Target, a DUF86 domain-containing protein from Polaromonas eurypsychrophila: MARLNPQVDYVQELLALRKIYACVQPQARWNVIAQRLGQSEIGPARLVTVVSAVKALARSLLVHAQSGSAADTSAVYGKHKYKEPQVLIESLLAHHRLPEPHAHFTEDTWPLFKHAVNFRNLVVHECTYLGQDKFPSLIAAAEEILDALIELGGIRVNAHA

Starting design, a 63-residue minibinder: MTIKEQLEELLEKMEKLYEEGYITEFKLNFFKFAVENAEFFTEENLEMIKEAAQDVVDRKAKQ

Predicted starting complex, target first:
Amino acid sequence: MARLNPQVDYVQELLALRKIYACVQPQARWNVIAQRLGQSEIGPARLVTVVSAVKALARSLLVHAQSGSAADTSAVYGKHKYKEPQVLIESLLAHHRLPEPHAHFTEDTWPLFKHAVNFRNLVVHECTYLGQDKFPSLIAAAEEILDALIELGGIRVNAHA
Amino acid sequence: MTIKEQLEELLEKMEKLYEEGYITEFKLNFFKFAVENAEFFTEENLEMIKEAAQDVVDRKAKQ
Repeated sequence: MARLNPQVDYVQELLALRKIYACVQPQARWNVIAQRLGQSEIGPARLVTVVSAVKALARSLLVHAQSGSAADTSAVYGKHKYKEPQVLIESLLAHHRLPEPHAHFTEDTWPLFKHAVNFRNLVVHECTYLGQDKFPSLIAAAEEILDALIELGGIRVNAHA
Repeated sequence: MTIKEQLEELLEKMEKLYEEGYITEFKLNFFKFAVENAEFFTEENLEMIKEAAQDVVDRKAKQ
């Protein structure tokens, strides 16, 4: 039995889904993210999920903030689709004329989040498992950033959870 | 027709195409999600979704 289905255009499906997820209103984007966050995960998988959630929400907020009155959301998405999470957040705060991240987030949240991004990249690219205890503070910092983005976007956390 | 009603019609078509093997479960689940969240979709979003659905219909028609 062939595993590849010739009736399916996998590339078209991937590209269309990516574009649509990036361009839908931030509340809808959050509702998808919340479904993923509700999945049971262990160790490094949770770090990957939370950092990816931060990236996806930050990009959605930034794209819609920059395209809100007249701009083509697809074009704005293309401008930001490969940016690192920290770059997206810096741009988003600057767009809203808010303090730079060190000042905007409390205590050591921002430097810990930058480490969370780097360790998430390590886990993904090197297929590594560094032990269960190494991520609690990194995950917590990423979750704090996520909560701040939810608040910034006026997002209702329980709309369709 | 409202955005939600149009998404519901598209979902019905996608359910049939999924059963026929023309789309993956990922695409089908997106249409289910779109109906559930229709109030957060703009006309621009709807046109993108219609295009994605039409691409499948066009591929099937070429067989």

The site runs from a target loop around Gln7, along a helical stretch bearing Glu13, Leu17, Ile20 and Tyr21, to Val24, Ala28 and Val32. The binder covers it mainly with its second and third helices and both connecting loops. Every structure and outcome here is computed, and none comes from measurement. All substitutions are in the binder, and each round is compared with the running best, initially the starting design.

## Round 1

Q: Do p.Tyr22Arg and p.Phe40Leu together weaken or strengthen predicted binding?

A: They weaken it greatly. In the first loop, Tyr22 packs against and hydrogen-bonds to target Gln7; in the second, Phe40 rests on target Gln27, Ala28 and Arg156. With both rings gone, no reliable pose emerges, and either change could be responsible.

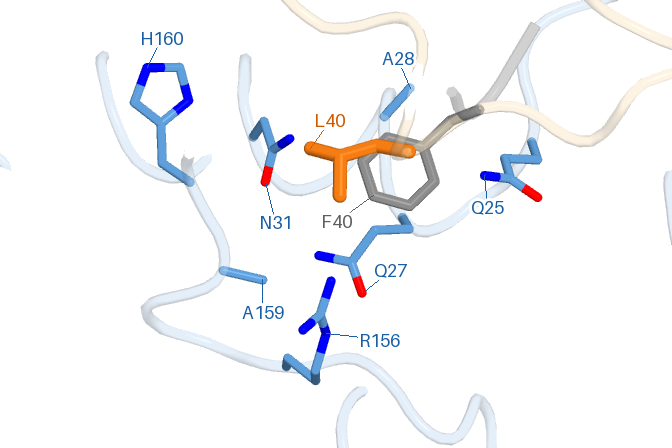
The p.Phe40Leu substitution near target Gln27, Ala28 and Arg156, with the old side chain gray, the new one orange and target residues blue. These views use one predicted model apiece and draw its polar contacts as dashes; the text follows the consensus of the predictions, so the two can differ.

## Round 2

Q: Is the binder predicted to bind better with p.Phe33Trp?

A: No, worse. Phe33, on the second helix, lies against target Ala28, Asn31 and Val32. Tryptophan's larger ring may fit awkwardly there, though the variant's placement is too uncertain to tell.

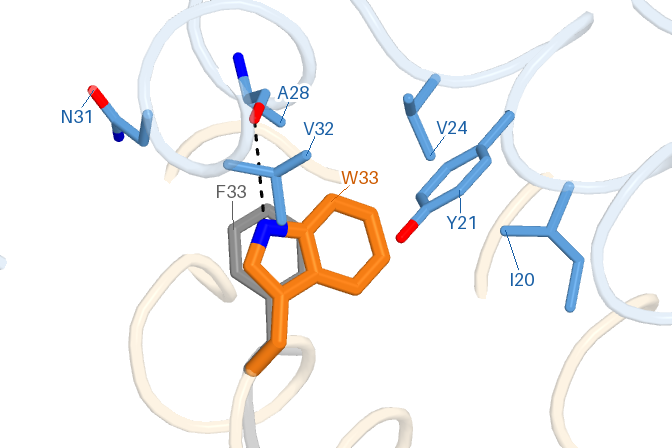
The p.Phe33Trp substitution beside target Ala28, Asn31 and Val32.

## Round 3

Q: Should we expect p.Phe30Tyr to make the binder stick better?

A: No, predicted binding stays roughly where it was. Either ring on the second helix packs against target Leu17, Ile20 and Tyr21, and the added hydroxyl finds no hydrogen-bond partner on the target. Phe30 stays.

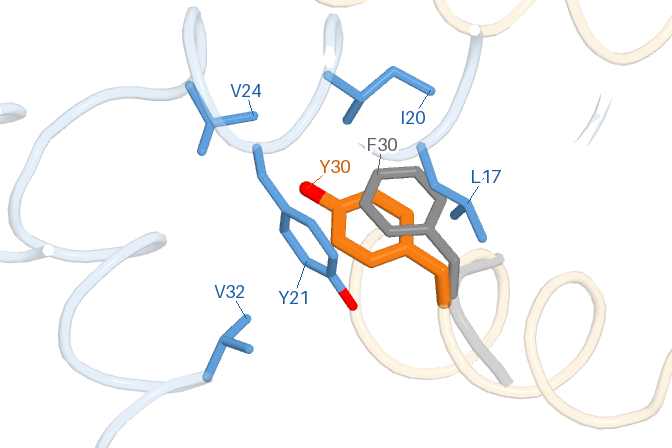
The p.Phe30Tyr substitution with target Leu17, Ile20 and Tyr21.

## Round 4

Q: Does p.Glu39Trp weaken or strengthen modelled binding?

A: It weakens it sharply. Glu39, in the second loop, forms a salt bridge with target Arg156. Bulky, neutral tryptophan cannot supply that charge pairing, which may be why the binder finds no dependable position.

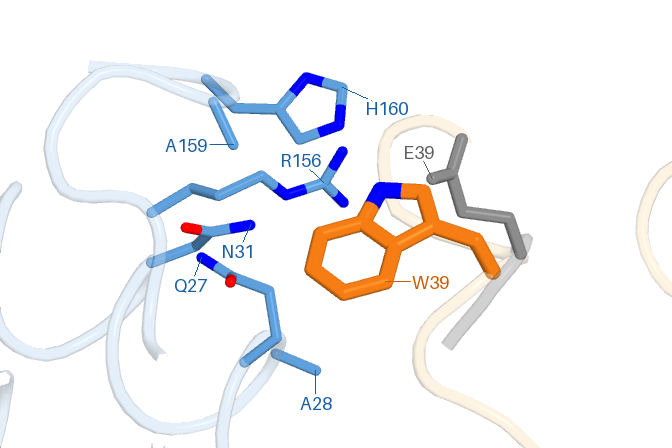
The p.Glu39Trp variant laid onto the earlier pose, near target Asn31 and Arg156.

## Round 5

Q: Does the predicted binding improve with p.Phe33Val and p.Glu44Gln?

A: No, it gets worse, and the pose becomes uncertain. Valine offers less surface than Phe33 to target Ala28 and Val32. On the third helix, glutamine removes the charge from Glu44, which hydrogen-bonds to target Thr73. The two effects cannot be separated.

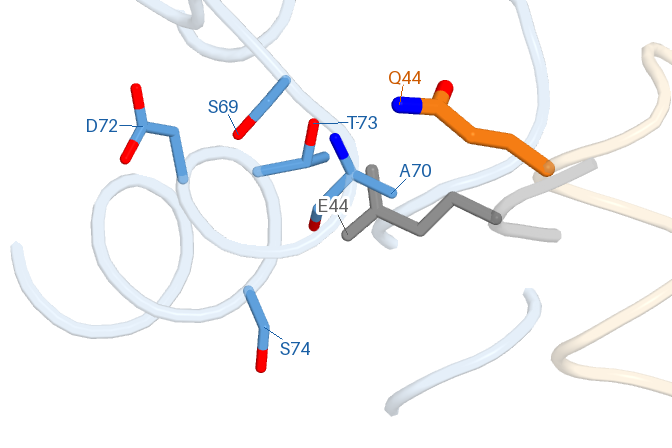
The p.Glu44Gln substitution near target Asp72, Thr73 and Ser74.

## Round 6

Q: Would p.Thr24Ser with p.Phe30Tyr be expected to give a firmer hold?

A: No, predicted binding is far worse, with no trustworthy pose. Tyr30 alone makes little difference, so suspicion falls on Ser24. In the first loop, Thr24 packs against target Tyr10 and Glu13 and hydrogen-bonds to Glu13 through both backbone and side chain. Serine keeps the hydroxyl but lacks the methyl group, which probably helps seat this loop.

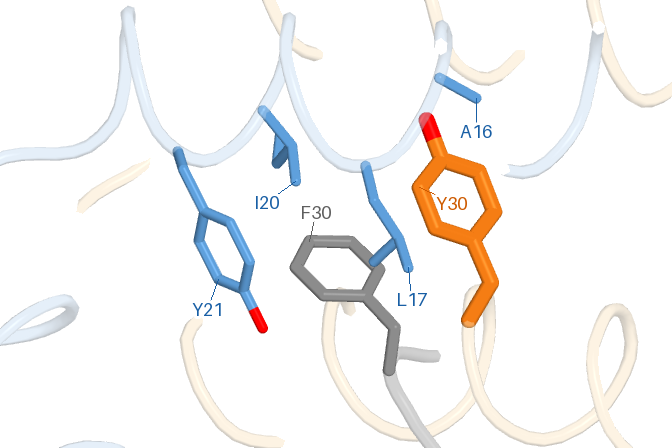
The p.Phe30Tyr substitution amid target Ala16, Leu17, Ile20 and Tyr21.

## Round 7

Q: Do p.Phe40His and p.Thr42Ile weaken or strengthen the computed interaction?

A: They weaken it greatly, leaving the binder's position unresolved. Histidine puts a smaller, more polar ring where Phe40 meets target Gln27 and Ala28, while isoleucine replaces the small, polar Thr42 against target Gln25. Either could unsettle the second loop.

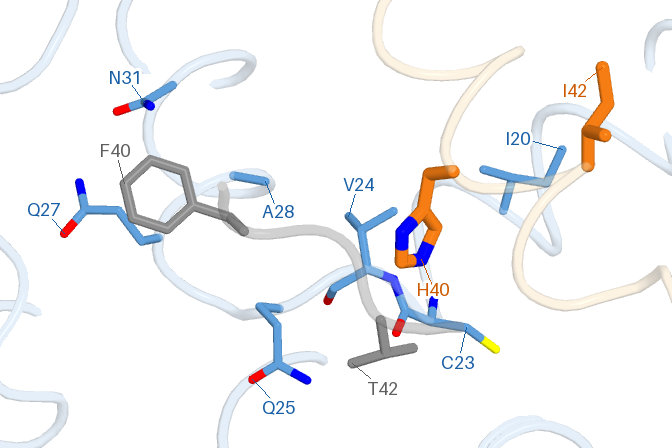
The p.Phe40His and p.Thr42Ile variant laid onto the earlier pose, by target Gln25, Gln27 and Ala28.

## Round 8

Q: Is predicted binding better with p.Tyr22Leu?

A: No, far worse, and no convincing pose remains. Leucine is hydrophobic but has neither the flat face nor the hydrogen-bonding ability that Tyr22 offers target Gln7. Greasiness alone seems insufficient here.

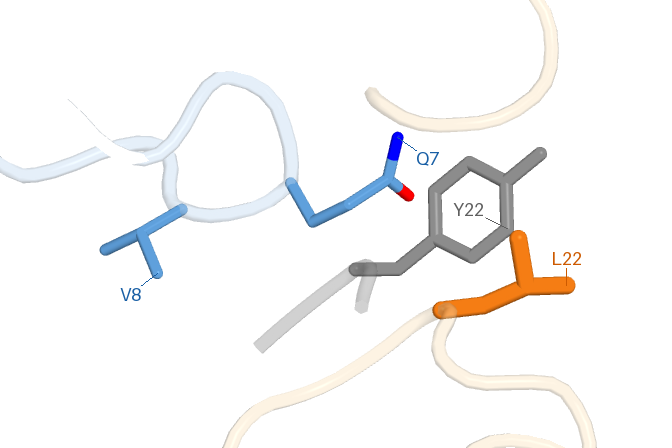
The p.Tyr22Leu substitution next to target Gln7 and Val8.

## Round 9

Q: What about p.Tyr22Arg with p.Ile49Leu: should that pair stick better?

A: No, predicted binding falls steeply, and the docking is unreliable. Arginine again removes the ring beside target Gln7, while leucine reshapes the third helix where Ile49 touches target Ile20. Round 8 makes position 22 a suspect, without clearing Leu49.

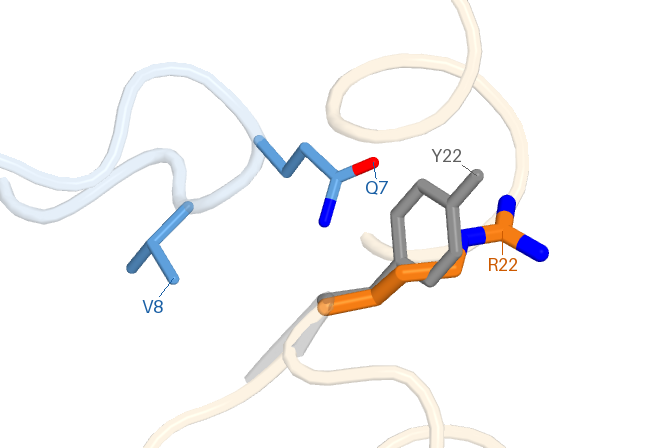
The p.Tyr22Arg substitution laid onto the earlier pose, beside target Gln7 and Val8.

## Round 10

Q: Does p.Glu36Asp weaken or strengthen predicted binding?

A: Neither; it is steady. Glu36, on the second helix, only grazes target Gln35, and the shorter aspartate makes no consistent target contact. There seems little to lose at this edge, and the running best is unchanged.

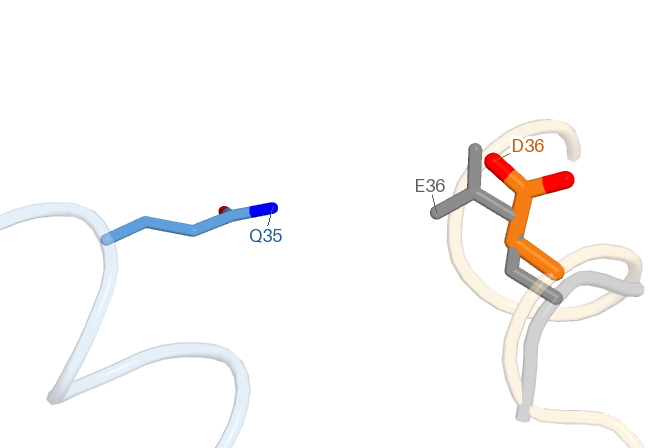
The p.Glu36Asp substitution near target Gln35.

## Round 11

Q: Is the binder expected to bind better with p.Tyr22Lys?

A: No, much worse, with no settled pose. Lysine could in principle donate a hydrogen bond to target Gln7, but its flexible, charged chain is probably a poor replacement for the ring's packing.

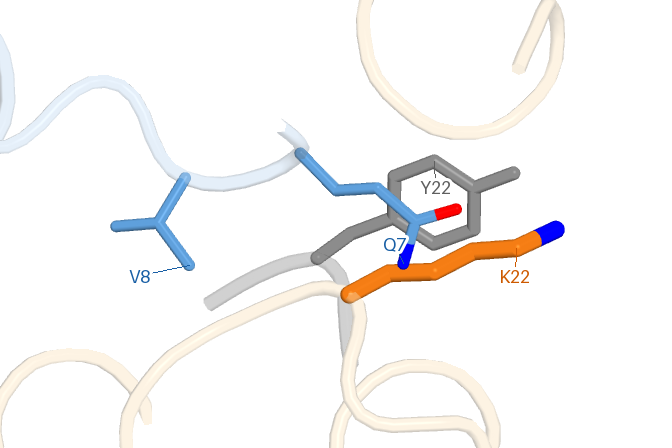
The p.Tyr22Lys variant laid onto the earlier pose, with target Gln7 and Val8.

## Round 12

Q: Would you expect a tighter grip from p.Tyr22Arg plus p.Phe33Met?

A: No, modelled binding is far weaker, and the placement is doubtful. Flexible chains replace one ring at target Gln7 and another at target Ala28 and Val32. Every variant with Arg22 so far fares badly, so this says little about Met33.

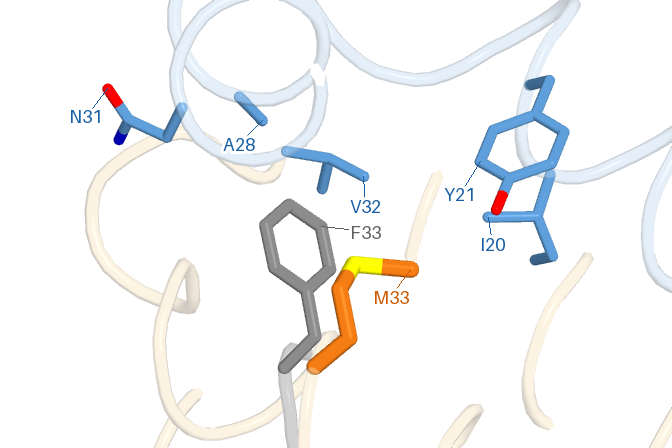
The p.Phe33Met substitution near target Ala28, Asn31 and Val32.

## Round 13

Q: Does p.Asn37Leu weaken or strengthen binding in the prediction?

A: It weakens it greatly, and no clear pose forms. Asn37, on the second helix, packs against and hydrogen-bonds to target Asn31. Leucine is similar in size but nonpolar, which suggests that the amide pairing matters.

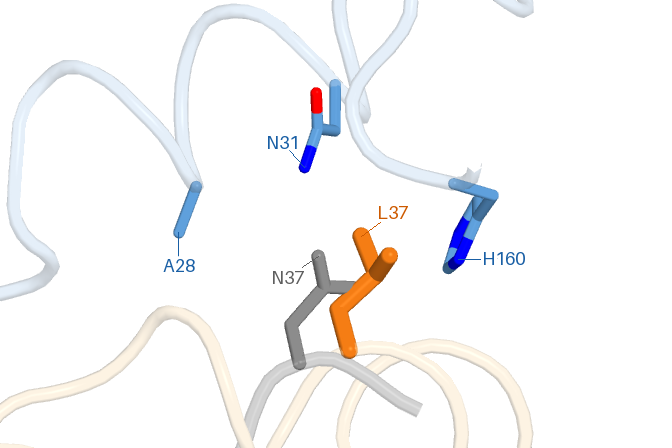
The p.Asn37Leu substitution by target Ala28 and Asn31.

## Round 14

Q: Is computed binding better with p.Tyr22Glu and p.Phe33Leu?

A: No, far worse, without a credible pose. Glutamate trades the ring at target Gln7 for a negative charge, and leucine offers less surface to target Ala28 and Val32. Both may contribute.

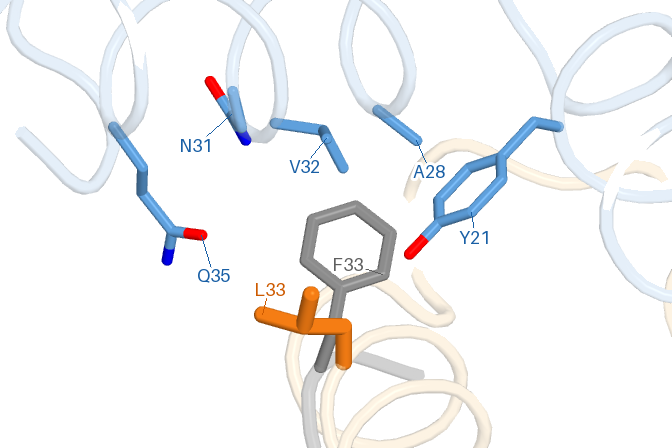
The p.Phe33Leu substitution laid onto the earlier pose, near target Ala28, Asn31 and Val32.

## Round 15

Q: Is p.Thr42Asp likely to help the binder stick?

A: No, predicted binding drops sharply, and the binder cannot be placed with confidence. Thr42 packs against target Gln25. Aspartate brings a charge and loses threonine's branched shape, which might disturb that contact or the loop itself.

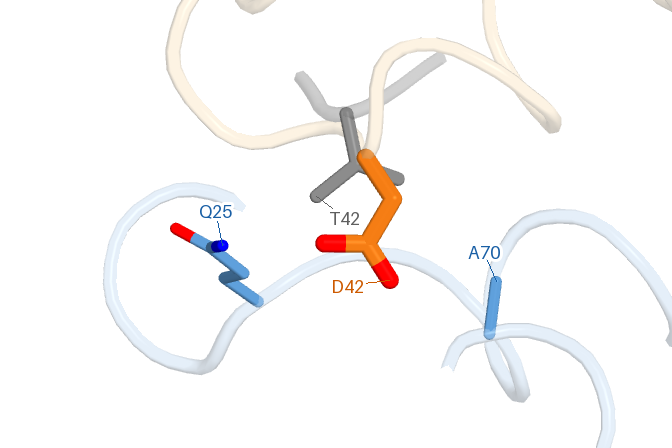
The p.Thr42Asp substitution with target Gln25 and Ala70.

## Round 16

Q: Do p.Tyr22Trp and p.Ala52Thr weaken or strengthen predicted binding?

A: They strengthen it. Trp22 still packs against target Gln7 but loses tyrosine's hydrogen bond, hinting that the ring matters more. On the third helix, Ala52 only brushes target Gln12, Ala16 and Ile20, whereas Thr52 hydrogen-bonds to Gln12. Elsewhere, binder Asn37 loses its packing against target Asn31. Neither substitution can take sole credit, and both enter the running best.

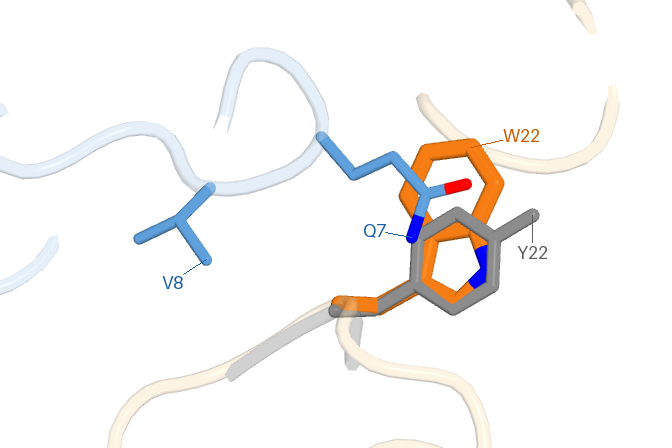
The p.Tyr22Trp substitution against target Gln7 and Val8.

## Round 17

Q: Is the new running best predicted to bind better with p.Lys27Met?

A: Yes, better. Lys27, on the second helix, packs against target Glu13 without a salt bridge. Methionine keeps that contact and also reaches target Leu17, so an uncharged chain may suit the border of this hydrophobic patch. Although binder Glu44 loses its hydrogen bond to target Thr73, Met27 is carried forward.

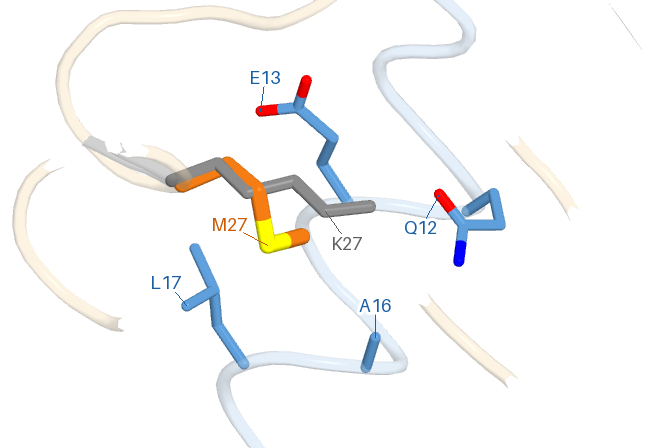
The p.Lys27Met substitution beside target Glu13 and Leu17.

## Round 18

Q: On this updated background, should p.Phe33Trp make the binder stick better?

A: No, predicted binding is worse. Trp33 keeps phenylalanine's contacts with target Ala28 and Val32 and adds Tyr21 and Val24. Binder Asn37 and Thr52 gain packing against target Ala28 and Ala16 respectively, while binder Thr42 loses target Gln25. The contacts do not readily explain the decline: touching more need not mean fitting better. Phe33 stays.

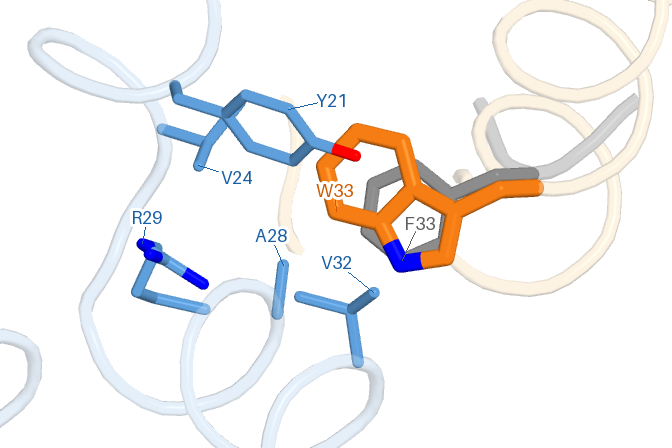
The p.Phe33Trp substitution among target Tyr21, Val24, Ala28 and Val32.

## Round 19

Q: Does p.Phe30Leu weaken or strengthen modelled binding?

A: It strengthens it. Leucine touches the same target residues as phenylalanine, Leu17, Ile20 and Tyr21, and its smaller size may let the surrounding interface settle. Binder Phe33 now reaches target Val24, binder Asn37 meets target Ala28, and binder Glu44 hydrogen-bonds to the backbone of target Thr73, though binder Met27 loses target Leu17. Leu30 is kept.

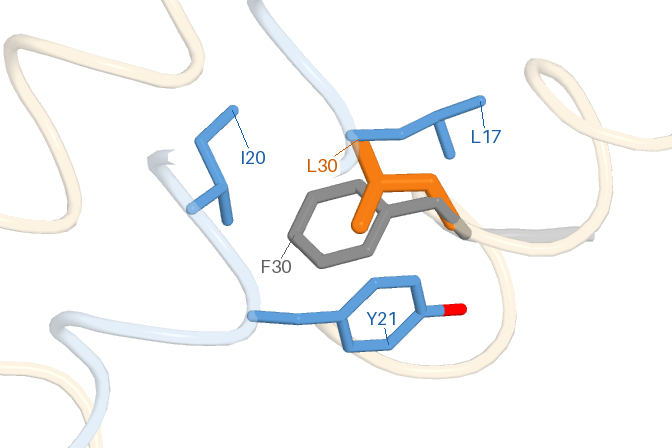
The p.Phe30Leu substitution against target Leu17, Ile20 and Tyr21.

## What this target wants

The best design overall carries p.Tyr22Trp, p.Lys27Met, p.Phe30Leu and p.Ala52Thr. It is predicted to bind far better than the starting design, with a confidently modelled interface.

Final sequence: MTIKEQLEELLEKMEKLYEEGWITEFMLNLFKFAVENAEFFTEENLEMIKETAQDVVDRKAKQ

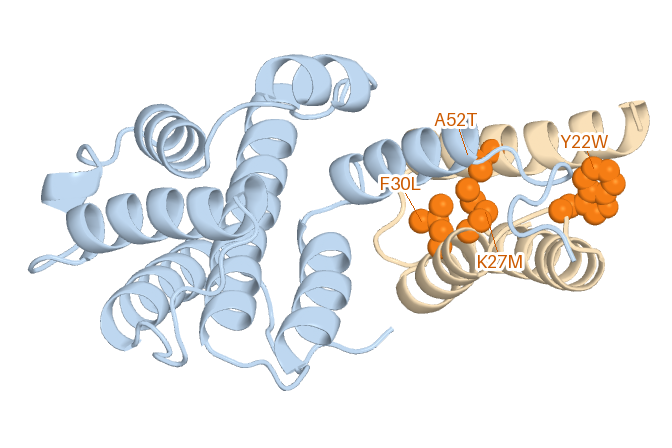
The final complex, with the target pale blue, the binder pale orange and side chains that differ from the start as orange spheres.

The predictions favor a hydrophobic center with moderately sized side chains. Binder position 30 prefers leucine to an aromatic ring against target Leu17, Ile20 and Tyr21, while position 33 prefers phenylalanine to tryptophan over target Ala28 and Val32. Methionine does better than lysine at 27. Binder Phe40, Phe41, Met48 and Ile49 extend the packing, though none is tested alone.

In the first loop, the predictions favor an aromatic residue at 22 against target Gln7 and threonine at 24 against target Tyr10 and Glu13. Thr52 comes as Trp22's companion, and ends up packing against target Ala16 rather than bonding to Gln12. Elsewhere, the results support keeping binder Asn37 opposite target Asn31, Thr42 against target Gln25, and Glu39, although its salt bridge is absent from the final model.

The changes to avoid, on these predictions, are a nonaromatic side chain at 22, tryptophan at 33 or 39, leucine at 37, aspartate at 42 and probably serine at 24.